Researcher: The target is bacterial bL21, a protein of the large ribosomal subunit, and the site is a patch of strands and adjoining loops. The binder is an antibody Fv, numbered sequentially along each chain.

Target: MKATIKTQGQQFTVSEGDILTVNRYPNTEAGATVEISEVLATGEGENFRVGTPTLAGAIVSAKILENKRGEKVIVFKKRKRKGMERKRGHRQELSVIKIESIKV

Starting design: VH: EVQLVQSGAEVKKPGASVKVSCKASGYTSTMYIDHWVRQAPGQGLEWIGGIVPELGLIFYRRKFQGRVTMTADTSTSTVYMELSSLRSEDTAVYYCARSEGGAHYYPYWGQGTLVTVSS VL: DVQVTQSPSSLSASVGDRVTITCRSSESITDGNGKNGLSWYLHKPGKAPQLLIYEASNLQSGVPDRFSGSGSGTDFTLTISSLQPEDFATYYCQQTLYTKGTFGQGTKVEIK

Co-folded model of the target and the binder:
């Protein structure tokens, strides 16, 4: 059983037991369960269903394994003022989740 | 109302490939799936696969896995089906069809494209 | 995989006859909301298939009301109440619960 889900502004196609890194779920801790109701498609093999845009009643449950910050990246911006360049460090807020169940 | 217009008939030799296009026009306000269905002479309707352009999802019938490629060009509202390693039994009329939303029935059909594979 | 089987494979009938075609699926194609994933099409040589009935019992816009559909679960029926000359064609049921559009083998309705 696979599901195509949209969560935290991102789209994934997942199976039960999959582990993914997604944009952080706010106000959550490791061990918490999140329920993803934005399920766009489900099925296996040739037997898929697609929603409008979501499948009513479909829910994907995931467990947060950890919340973390990504590696530091440099955000390079050129200011309007002539000749001025600026560098900034940034770290993405992320959640590592495990897909626990896909219910249709 | 959605209208589907397909590319013209093709004659191919065994071992070649064919690419059939299906251009959509008309208004749609919902997610849709574009399907390919064929009918060989004296046979029934056979689903080949479908594509959900908005989600980038593609479904092939197992029988055609490895020989069929479906693509979509959303800027021109056109979907394509390419069938490779053609054999005489691939001679058929190929239809595109559209289903909308969570329903998988086809109110909209292309006019059909005859593909003839002759030895 | 869901398979659908039509009965009969062919029939001969006269204008004005009542015609009944059945479609049986290998497993239930009624979803958790009670929606029946079965559709019926009419197909004539040289033309695209035409949707007649969707979700087992809903008449498609523009289709005459002599066509009707019924059934749920695994057993479905298309009925033509009074056959007209334009109704001589091949009819297909299709499982429409899943994206894979599984068609029955067809039922040819011929003039007697």
């Amino acid at each position: 059983m696979k599901a195509t889900i949209k969560t935290q502004g991102q789209q994934f196609t997942v199976s039960e037991g999959d582990i993914l890194t997604v944009n952080r779920y706010p106000n959550t801790e490791a061990g918490a369960t999140v329920e993803i109701s934005e399920v766009l498609a489900t099925g296996e093999g040739e037997n898929f269903r697609v929603g409008t845009p979501t499948l009513a009643g479909a829910i994907v449950s995931a467990k947060i394994l950890e919340n973390k910050r990504g590696e530091k990246v440099i955000v390079f911006k050129k200011r309007k003022r002539k000749g001025m360049e600026r560098k900034r460090g940034h770290r993405q807020e992320l959640s590592v989740i495990k897909i626990e169940s896909i219910k249709v | 109302e959605v209208q589907l217009v397909q590319s013209g008939a093709e004659v191919k030799k065994p071992g070649a490939s064919v690419k059939v296009s299906c251009k959509a026009s008309g208004y749609t306000s919902t997610m849709y799936i574009d399907h390919w269905v064929r009918q060989a002479p004296g046979q029934g309707l056979e689903w080949i696969g479908g594509i959900v352009p908005e989600l980038g999802l593609i479904f092939y019938r197992r029988k055609f896995q490895g020989r069929v490629t479906m693509t979509a060009d959303t800027s021109t509202s056109t979907v394509y089906m390419e069938l490779s390693s053609l054999r005489s039994e691939d001679t058929a009329v190929y239809y595109c069809a559209r289903s909308e939303g969570g329903a998988h029935y086809y109110p909209y059909w292309g006019q059909g494209t005859l593909v003839t594979v002759s030895s | 995989d869901v398979q659908v089987t039509q009965s009969p494979s062919s029939l001969s009938a006269s204008v004005g006859d009542r015609v009944t075609i059945t479609c049986r699926s290998s497993e239930s194609i009624t979803d958790g909301n009670g929606k029946n994933g079965l559709s019926w099409y009419l197909h004539k040589p040289g033309k695209a298939p035409q949707l007649l009935i969707y979700e087992a019992s809903n008449l498609q816009s523009g289709v005459p009301d002599r066509f009707s559909g019924s059934g749920s679960g695994t057993d479905f029926t298309l009925t033509i109440s009074s056959l007209q000359p334009e109704d001589f064609a091949t009819y297909y049921c299709q499982q429409t619960l899943y994206t894979k559009g599984t068609f029955g083998q067809g039922t040819k309705v011929e003039i007697k």

Modeller: All structures and binding outcomes here are computed, and none comes from an assay. The starting antibody mainly contacts the target's stretch from Glu46 to Pro53, and also reaches Gln11 and Leu40. Each trial is compared with the baseline, the best design so far.

Researcher: Light Lys100, in CDR-L3, rests against target Glu46 and forms a salt bridge with it. Does K100H improve affinity?

Modeller: No, predicted affinity is steady, so the baseline stays. Histidine still lies against Glu46 and hydrogen-bonds to its backbone, perhaps offsetting the lost bridge. Heavy His104 and light Thr99 lose their packing against target Arg49 and Phe48, respectively.

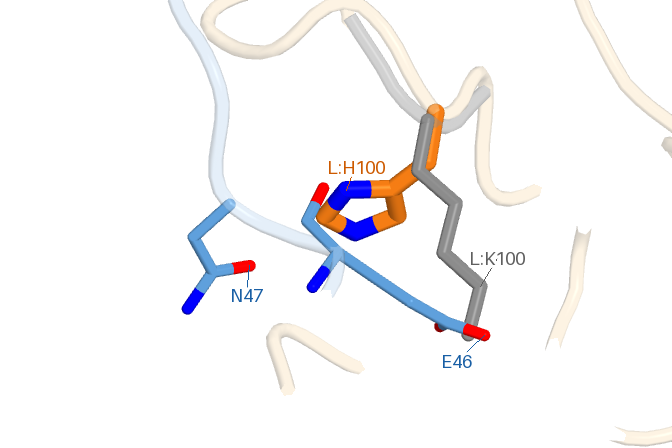
Light K100H, with the old side chain gray, the new one orange, and target Glu46 and Asn47 blue. In every panel, a dashed line is a polar contact in that particular model; the text follows the consensus of the predictions, so the two can differ.

Researcher: Heavy Gly102, in CDR-H3, grazes target Val50, Gly51 and Thr52. What's the likely effect of heavy G102Y together with light K100R, at the lysine bridging to Glu46?

Modeller: Likely a loss in binding. The variant has no reliable pose, so contacts can't explain it, and neither swap can be blamed alone.

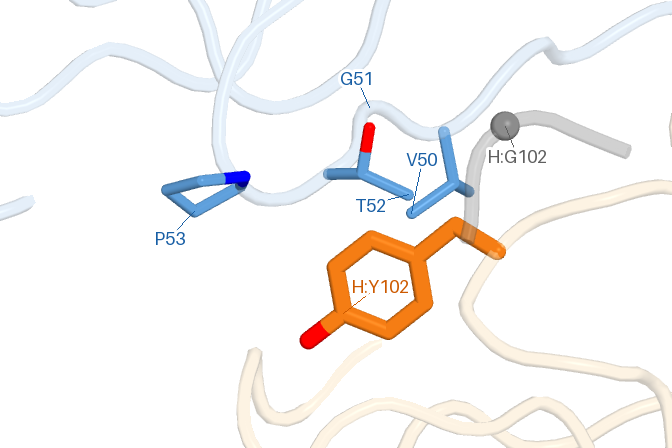
Heavy G102Y laid onto the earlier design's pose, near target Val50 to Pro53.

Researcher: Heavy G102R replaces that same glycine, while heavy H104W replaces a histidine lying against target Arg49. Verdict on the pair?

Modeller: Predicted to be detrimental, with no dependable placement. Two bulkier side chains might crowd CDR-H3, but their effects can't be separated.

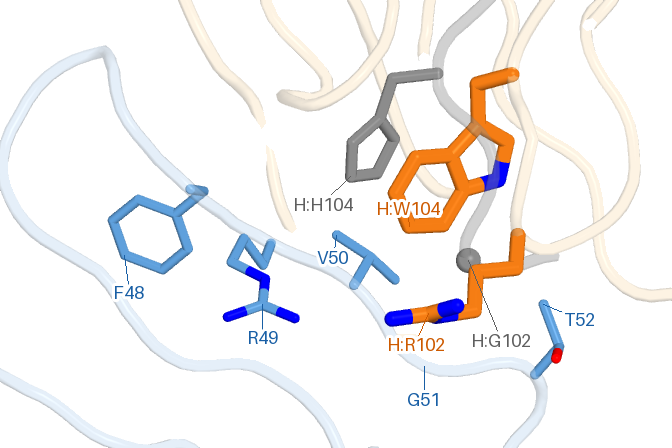
Heavy G102R and H104W with target Phe48 to Thr52.

Researcher: Heavy Ser99, also in CDR-H3, has no consistent target contact. Does S99N bind more tightly or more loosely than the baseline?

Modeller: More loosely, by prediction. No clear pose emerges to explain it, though a residue that makes no contact may still shape its loop.

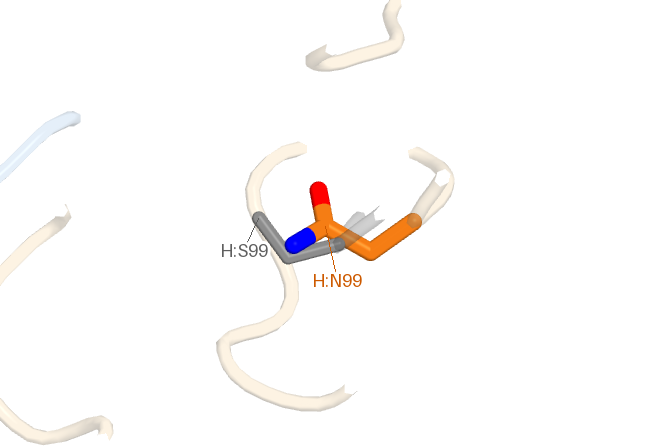
Heavy S99N, with no target residue close enough to draw.

Researcher: Heavy Met31, in CDR-H1, leans on target Pro53. Does M31E disrupt association?

Modeller: Yes, association is predicted to suffer. The pose is uncertain, but a charged carboxylate is plausibly a poorer partner than methionine for proline's nonpolar ring.

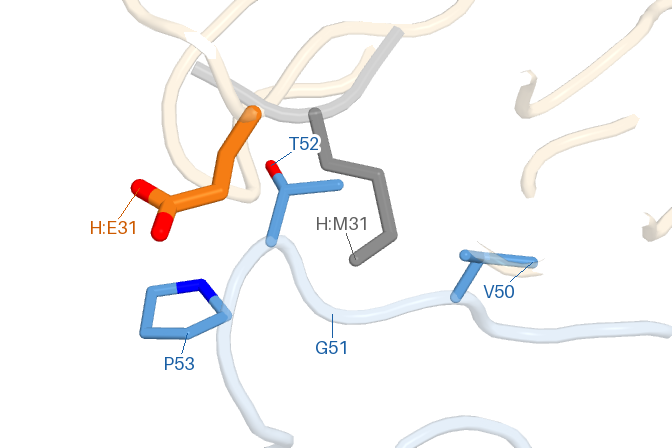
Heavy M31E beside target Val50 to Pro53.

Researcher: Rate heavy G102D, at the glycine skimming target Val50 to Thr52: helps, hurts, or neutral?

Modeller: Neutral in the predictions, so it isn't kept. Asp102 makes a backbone-to-backbone hydrogen bond with target Val50, while heavy His104 comes off target Arg49. The two changes may cancel.

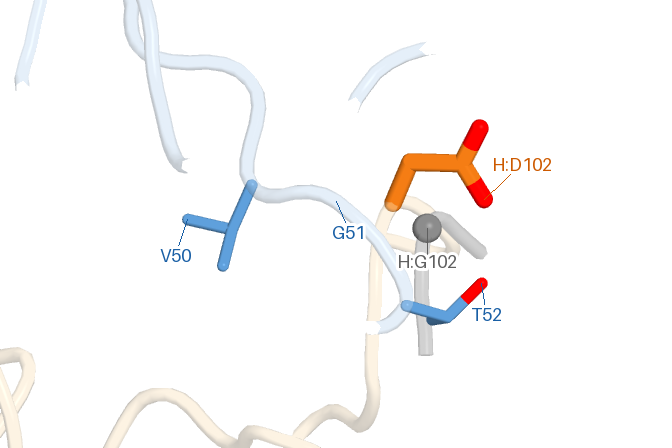
Heavy G102D with target Val50, Gly51 and Thr52.

Researcher: Heavy Leu57, in CDR-H2, brushes target Thr4, Thr13 and Ala41. Does L57F improve affinity?

Modeller: No, predicted affinity drops. With no trustworthy pose, it is only a guess that the rigid ring fits these strands less well.

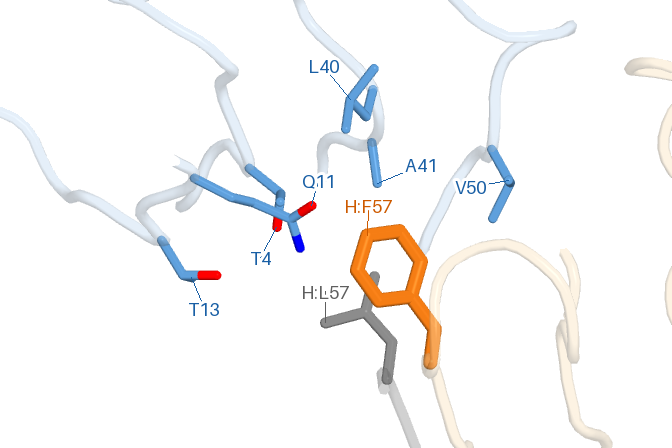
Heavy L57F among target residues including Thr4, Thr13 and Ala41.

Researcher: Heavy Thr30, in CDR-H1, makes no lasting contact with the target. What's the likely effect of T30A?

Modeller: Likely no real change, and threonine stays. Alanine makes no lasting contact either, suggesting this side chain contributes little.

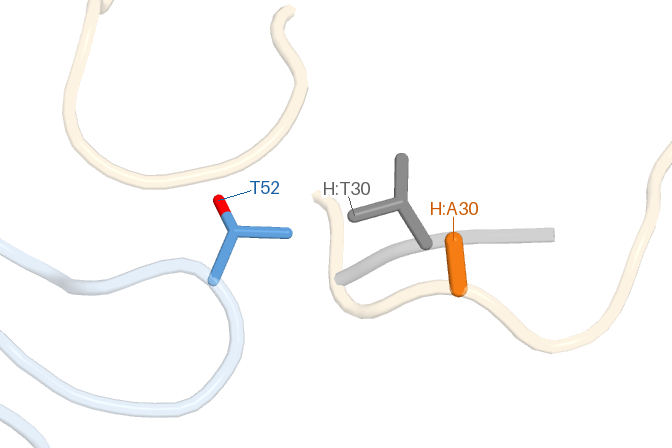
Heavy T30A near target Thr52.

Researcher: Verdict on heavy H104D, at the histidine resting on target Arg49?

Modeller: Computed as neutral, and not carried forward. Despite its opposite charge, aspartate forms no stable contact with Arg49. Heavy Arg62 gains a salt bridge to target Glu46 while light Tyr98 loses its packing against target Phe48, possibly an even trade.

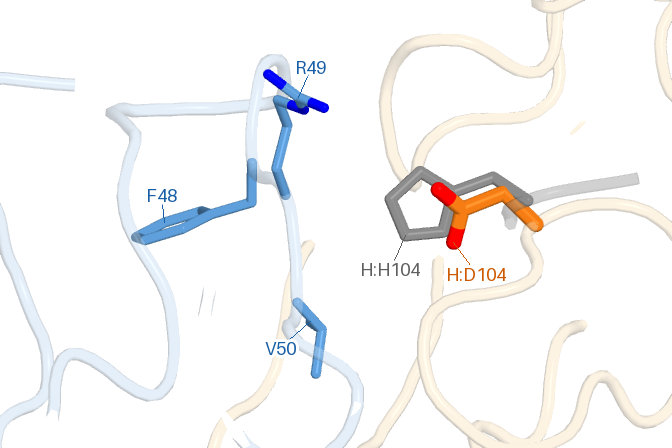
Heavy H104D with target Phe48, Arg49 and Val50.

Researcher: Back to heavy Leu57, lightly touching target Thr4, Thr13 and Ala41. Is L57I tighter or looser than the baseline?

Modeller: Predicted to be looser, with no settled pose. Isoleucine matches leucine in size, and phenylalanine also fares worse, so leucine's shape may matter more than hydrophobicity alone.

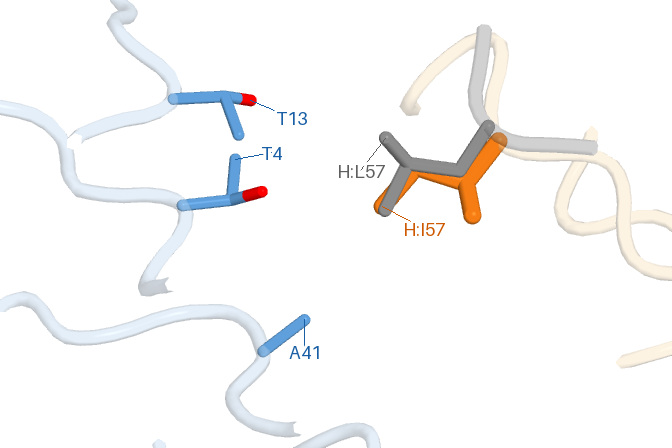
Heavy L57I with target Thr4, Thr13 and Ala41.

Researcher: In CDR-L3, light Leu97 just reaches target Arg49. Light Thr99 packs against target Phe48 and hydrogen-bonds to its backbone through both backbone and side chain. Do L97Y and T99V together disrupt association?

Modeller: No, predicted association is promoted, and the pair enters the baseline. Tyr97 lies against Arg49, with a backbone hydrogen bond to it. Val99 gives up the hydroxyl's bond but keeps the backbone pairing with Phe48 and packs against target Val50. An aromatic ring suits arginine's long side chain, and valine suits a nonpolar neighbour, so either or both could account for the gain.

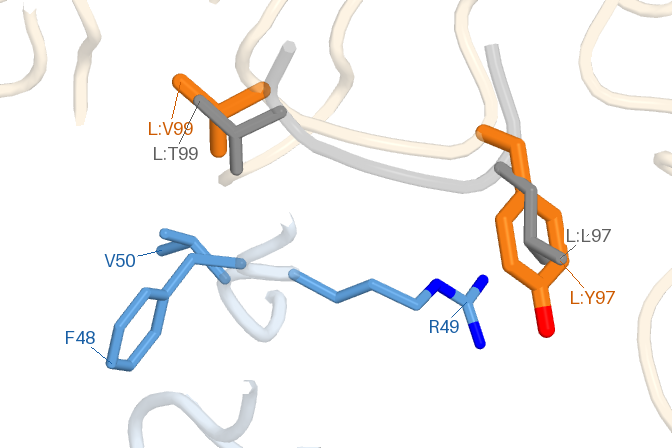
Light L97Y and T99V with target Phe48, Arg49 and Val50.

Researcher: Heavy Leu55, in CDR-H2, sits against target Leu40 and has a backbone hydrogen bond to target Gln11. Does L55N help, hurt, or neither?

Modeller: It hurts predicted binding. Asparagine keeps both contacts, and heavy Leu57 and Phe59 gain packing against target Thr4 and Val50, respectively, but light Asp31 loses its salt bridge to target Arg49. That loss, or a polar amide against Leu40, may be the cost.

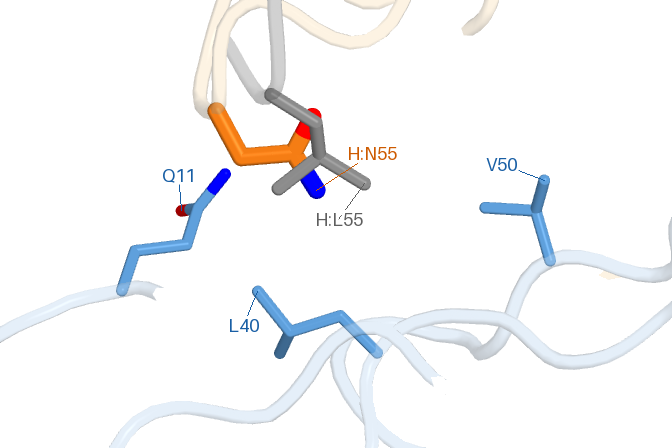
Heavy L55N with target Gln11, Leu40 and Val50.

Researcher: Heavy Gly101, in CDR-H3, only skims target Gly51 and Thr52. Does G101R improve affinity?

Modeller: No, computed affinity is steady, and glycine stays. Arginine packs against target Val50 and Pro53, hydrogen-bonds to the backbones of Gly51 and Pro53, and has a backbone bond to Thr52. Heavy Phe59 and Gly102 also engage Val50. The extra contacts bring no evident benefit, perhaps because immobilizing and desolvating arginine is costly.

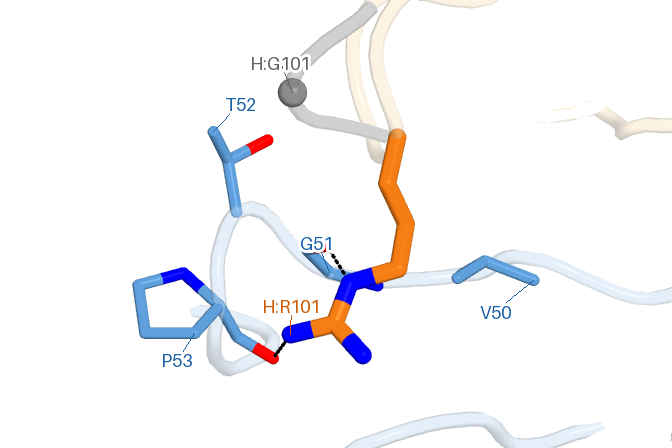
Heavy G101R alongside target Val50 to Pro53.

Researcher: Heavy Thr28 has no regular target contact, while heavy Met31 rests on target Pro53. What's the likely effect of T28S with M31E?

Modeller: Likely a loss in predicted binding. Ser28 stays out of contact and Glu31 merely grazes target Thr52 and Pro53, though heavy Phe59 picks up target Val50. Since M31E alone is unfavorable in the starting design, it is the likelier cause.

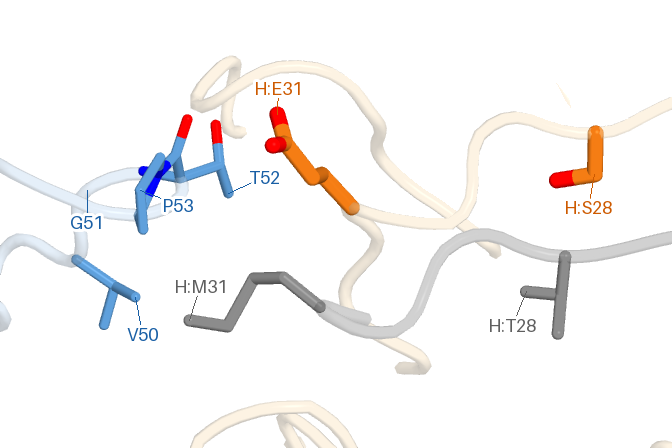
Heavy T28S and M31E with target Val50 to Pro53.

Researcher: In the present baseline, light Lys100 still forms its salt bridge with target Glu46. Verdict on K100H here?

Modeller: Predicted to be beneficial, and it joins the baseline. His100 packs against Glu46, while heavy Arg61, in the framework, now lies against that glutamate and supplies a salt bridge. Heavy Phe59 also gains target Val50. This swap is neutral in the starting design, so the altered CDR-L3 may be what lets another residue take over the charge pairing.

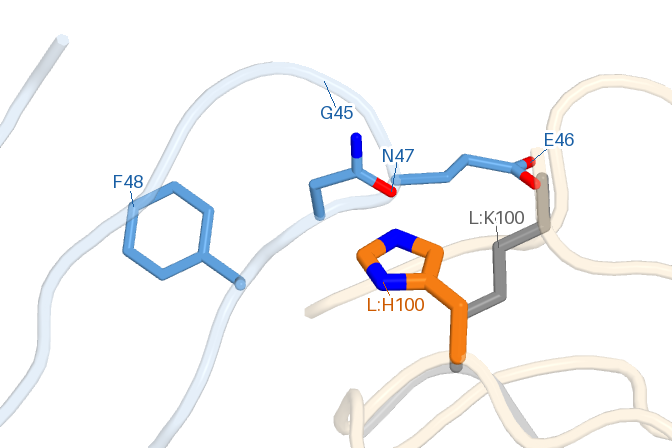
Light K100H with target Gly45 to Phe48.

Researcher: Heavy Gly102 now makes backbone-to-backbone hydrogen bonds with target Val50 and Gly51. Does G102P bind more tightly or more loosely?

Modeller: More tightly, as modelled, making it the new baseline. Proline loses those bonds and only brushes target Thr52, so contacts don't explain the gain. Its ring may hold CDR-H3 in a useful shape, a restraint that aspartate, tyrosine and arginine can't provide.

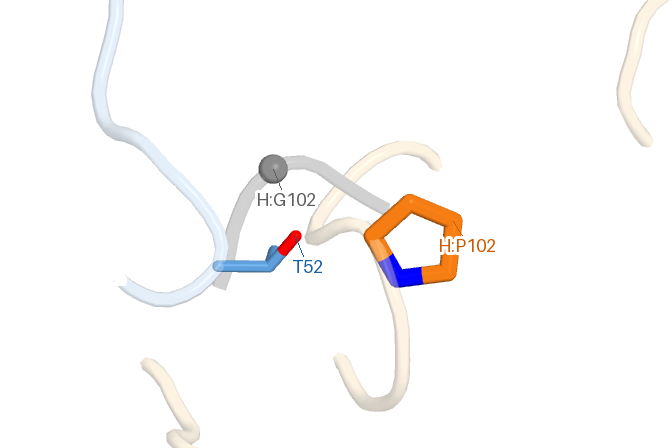
Heavy G102P near target Thr52, with the old binder laid onto the new pose.

Researcher: Light His100 sits against target Glu46. Does H100T disrupt association?

Modeller: Yes, modelled association weakens. Threonine still packs against Glu46 and hydrogen-bonds to its backbone, and heavy Met31 gains target Thr52, but heavy Ile33 loses target Val50. The smaller residue may shift the interface at the expense of that nonpolar contact.

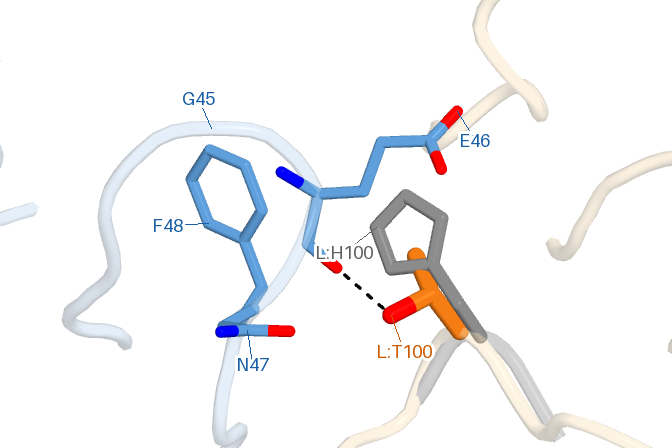
Light H100T with target Gly45 to Phe48.

Researcher: Neither heavy His104 nor light Gly37, in CDR-L1, holds a steady target contact in this baseline. Rate heavy H104Q with light G37Y: helps, hurts, or neutral?

Modeller: The pair is predicted to hurt. Gln104 grazes target Val50 and Tyr37 hydrogen-bonds to target Arg49. Again heavy Met31 gains target Thr52 while heavy Ile33 loses Val50, which may outweigh the new bond. Neither swap is isolated.

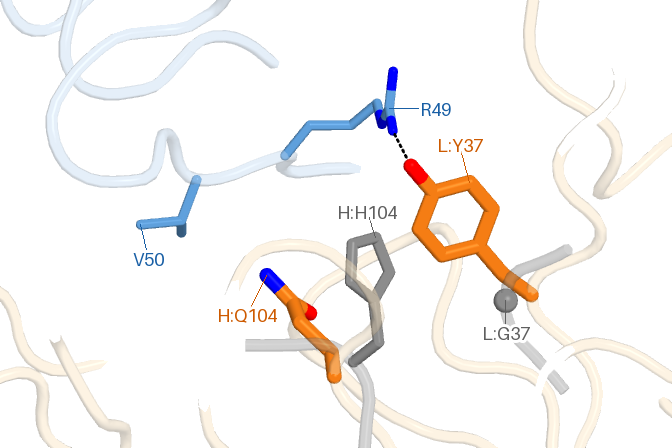
Heavy H104Q and light G37Y with target Arg49 and Val50.

Researcher: Which design is best overall?

Modeller: The one carrying light L97Y, T99V and K100H with heavy G102P. It is predicted to bind far better than the start, with moderate confidence in its interface.

Final design: VH: EVQLVQSGAEVKKPGASVKVSCKASGYTSTMYIDHWVRQAPGQGLEWIGGIVPELGLIFYRRKFQGRVTMTADTSTSTVYMELSSLRSEDTAVYYCARSEGPAHYYPYWGQGTLVTVSS VL: DVQVTQSPSSLSASVGDRVTITCRSSESITDGNGKNGLSWYLHKPGKAPQLLIYEASNLQSGVPDRFSGSGSGTDFTLTISSLQPEDFATYYCQQTYYVHGTFGQGTKVEIK

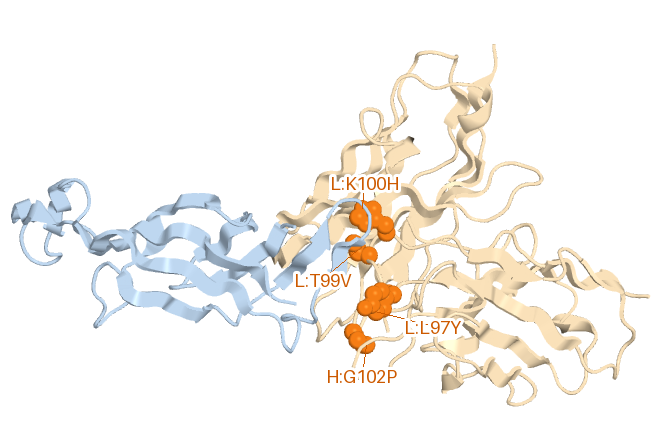
The whole final complex, with the target pale blue, the binder pale orange, and side chains that differ from the start as orange spheres.

Researcher: What does this target want from a binder?

Modeller: The predictions favor CDR-L3 lying along target Glu46 to Val50. That means aromatic light Tyr97 against Arg49, light Tyr98 across Asn47 to Arg49, and nonpolar light Val99 pairing backbones with Phe48 and touching Val50. Target Glu46 suits light His100 for packing and heavy Arg61 for positive charge, with heavy Arg62 alongside.

On the heavy chain, they favor hydrophobic side chains: Met31 on target Pro53, Ile33 on Val50, Phe59 on Phe48 and Val50, Leu55 on Leu40, and Leu57 on Thr4. Proline suits heavy position 102, perhaps for stiffness.

They argue against glutamate at heavy 31, asparagine at heavy 55 or 99, phenylalanine or isoleucine at heavy 57, and threonine at light 100. They also warn against trading nonpolar packing on target Val50 for extra hydrogen bonds.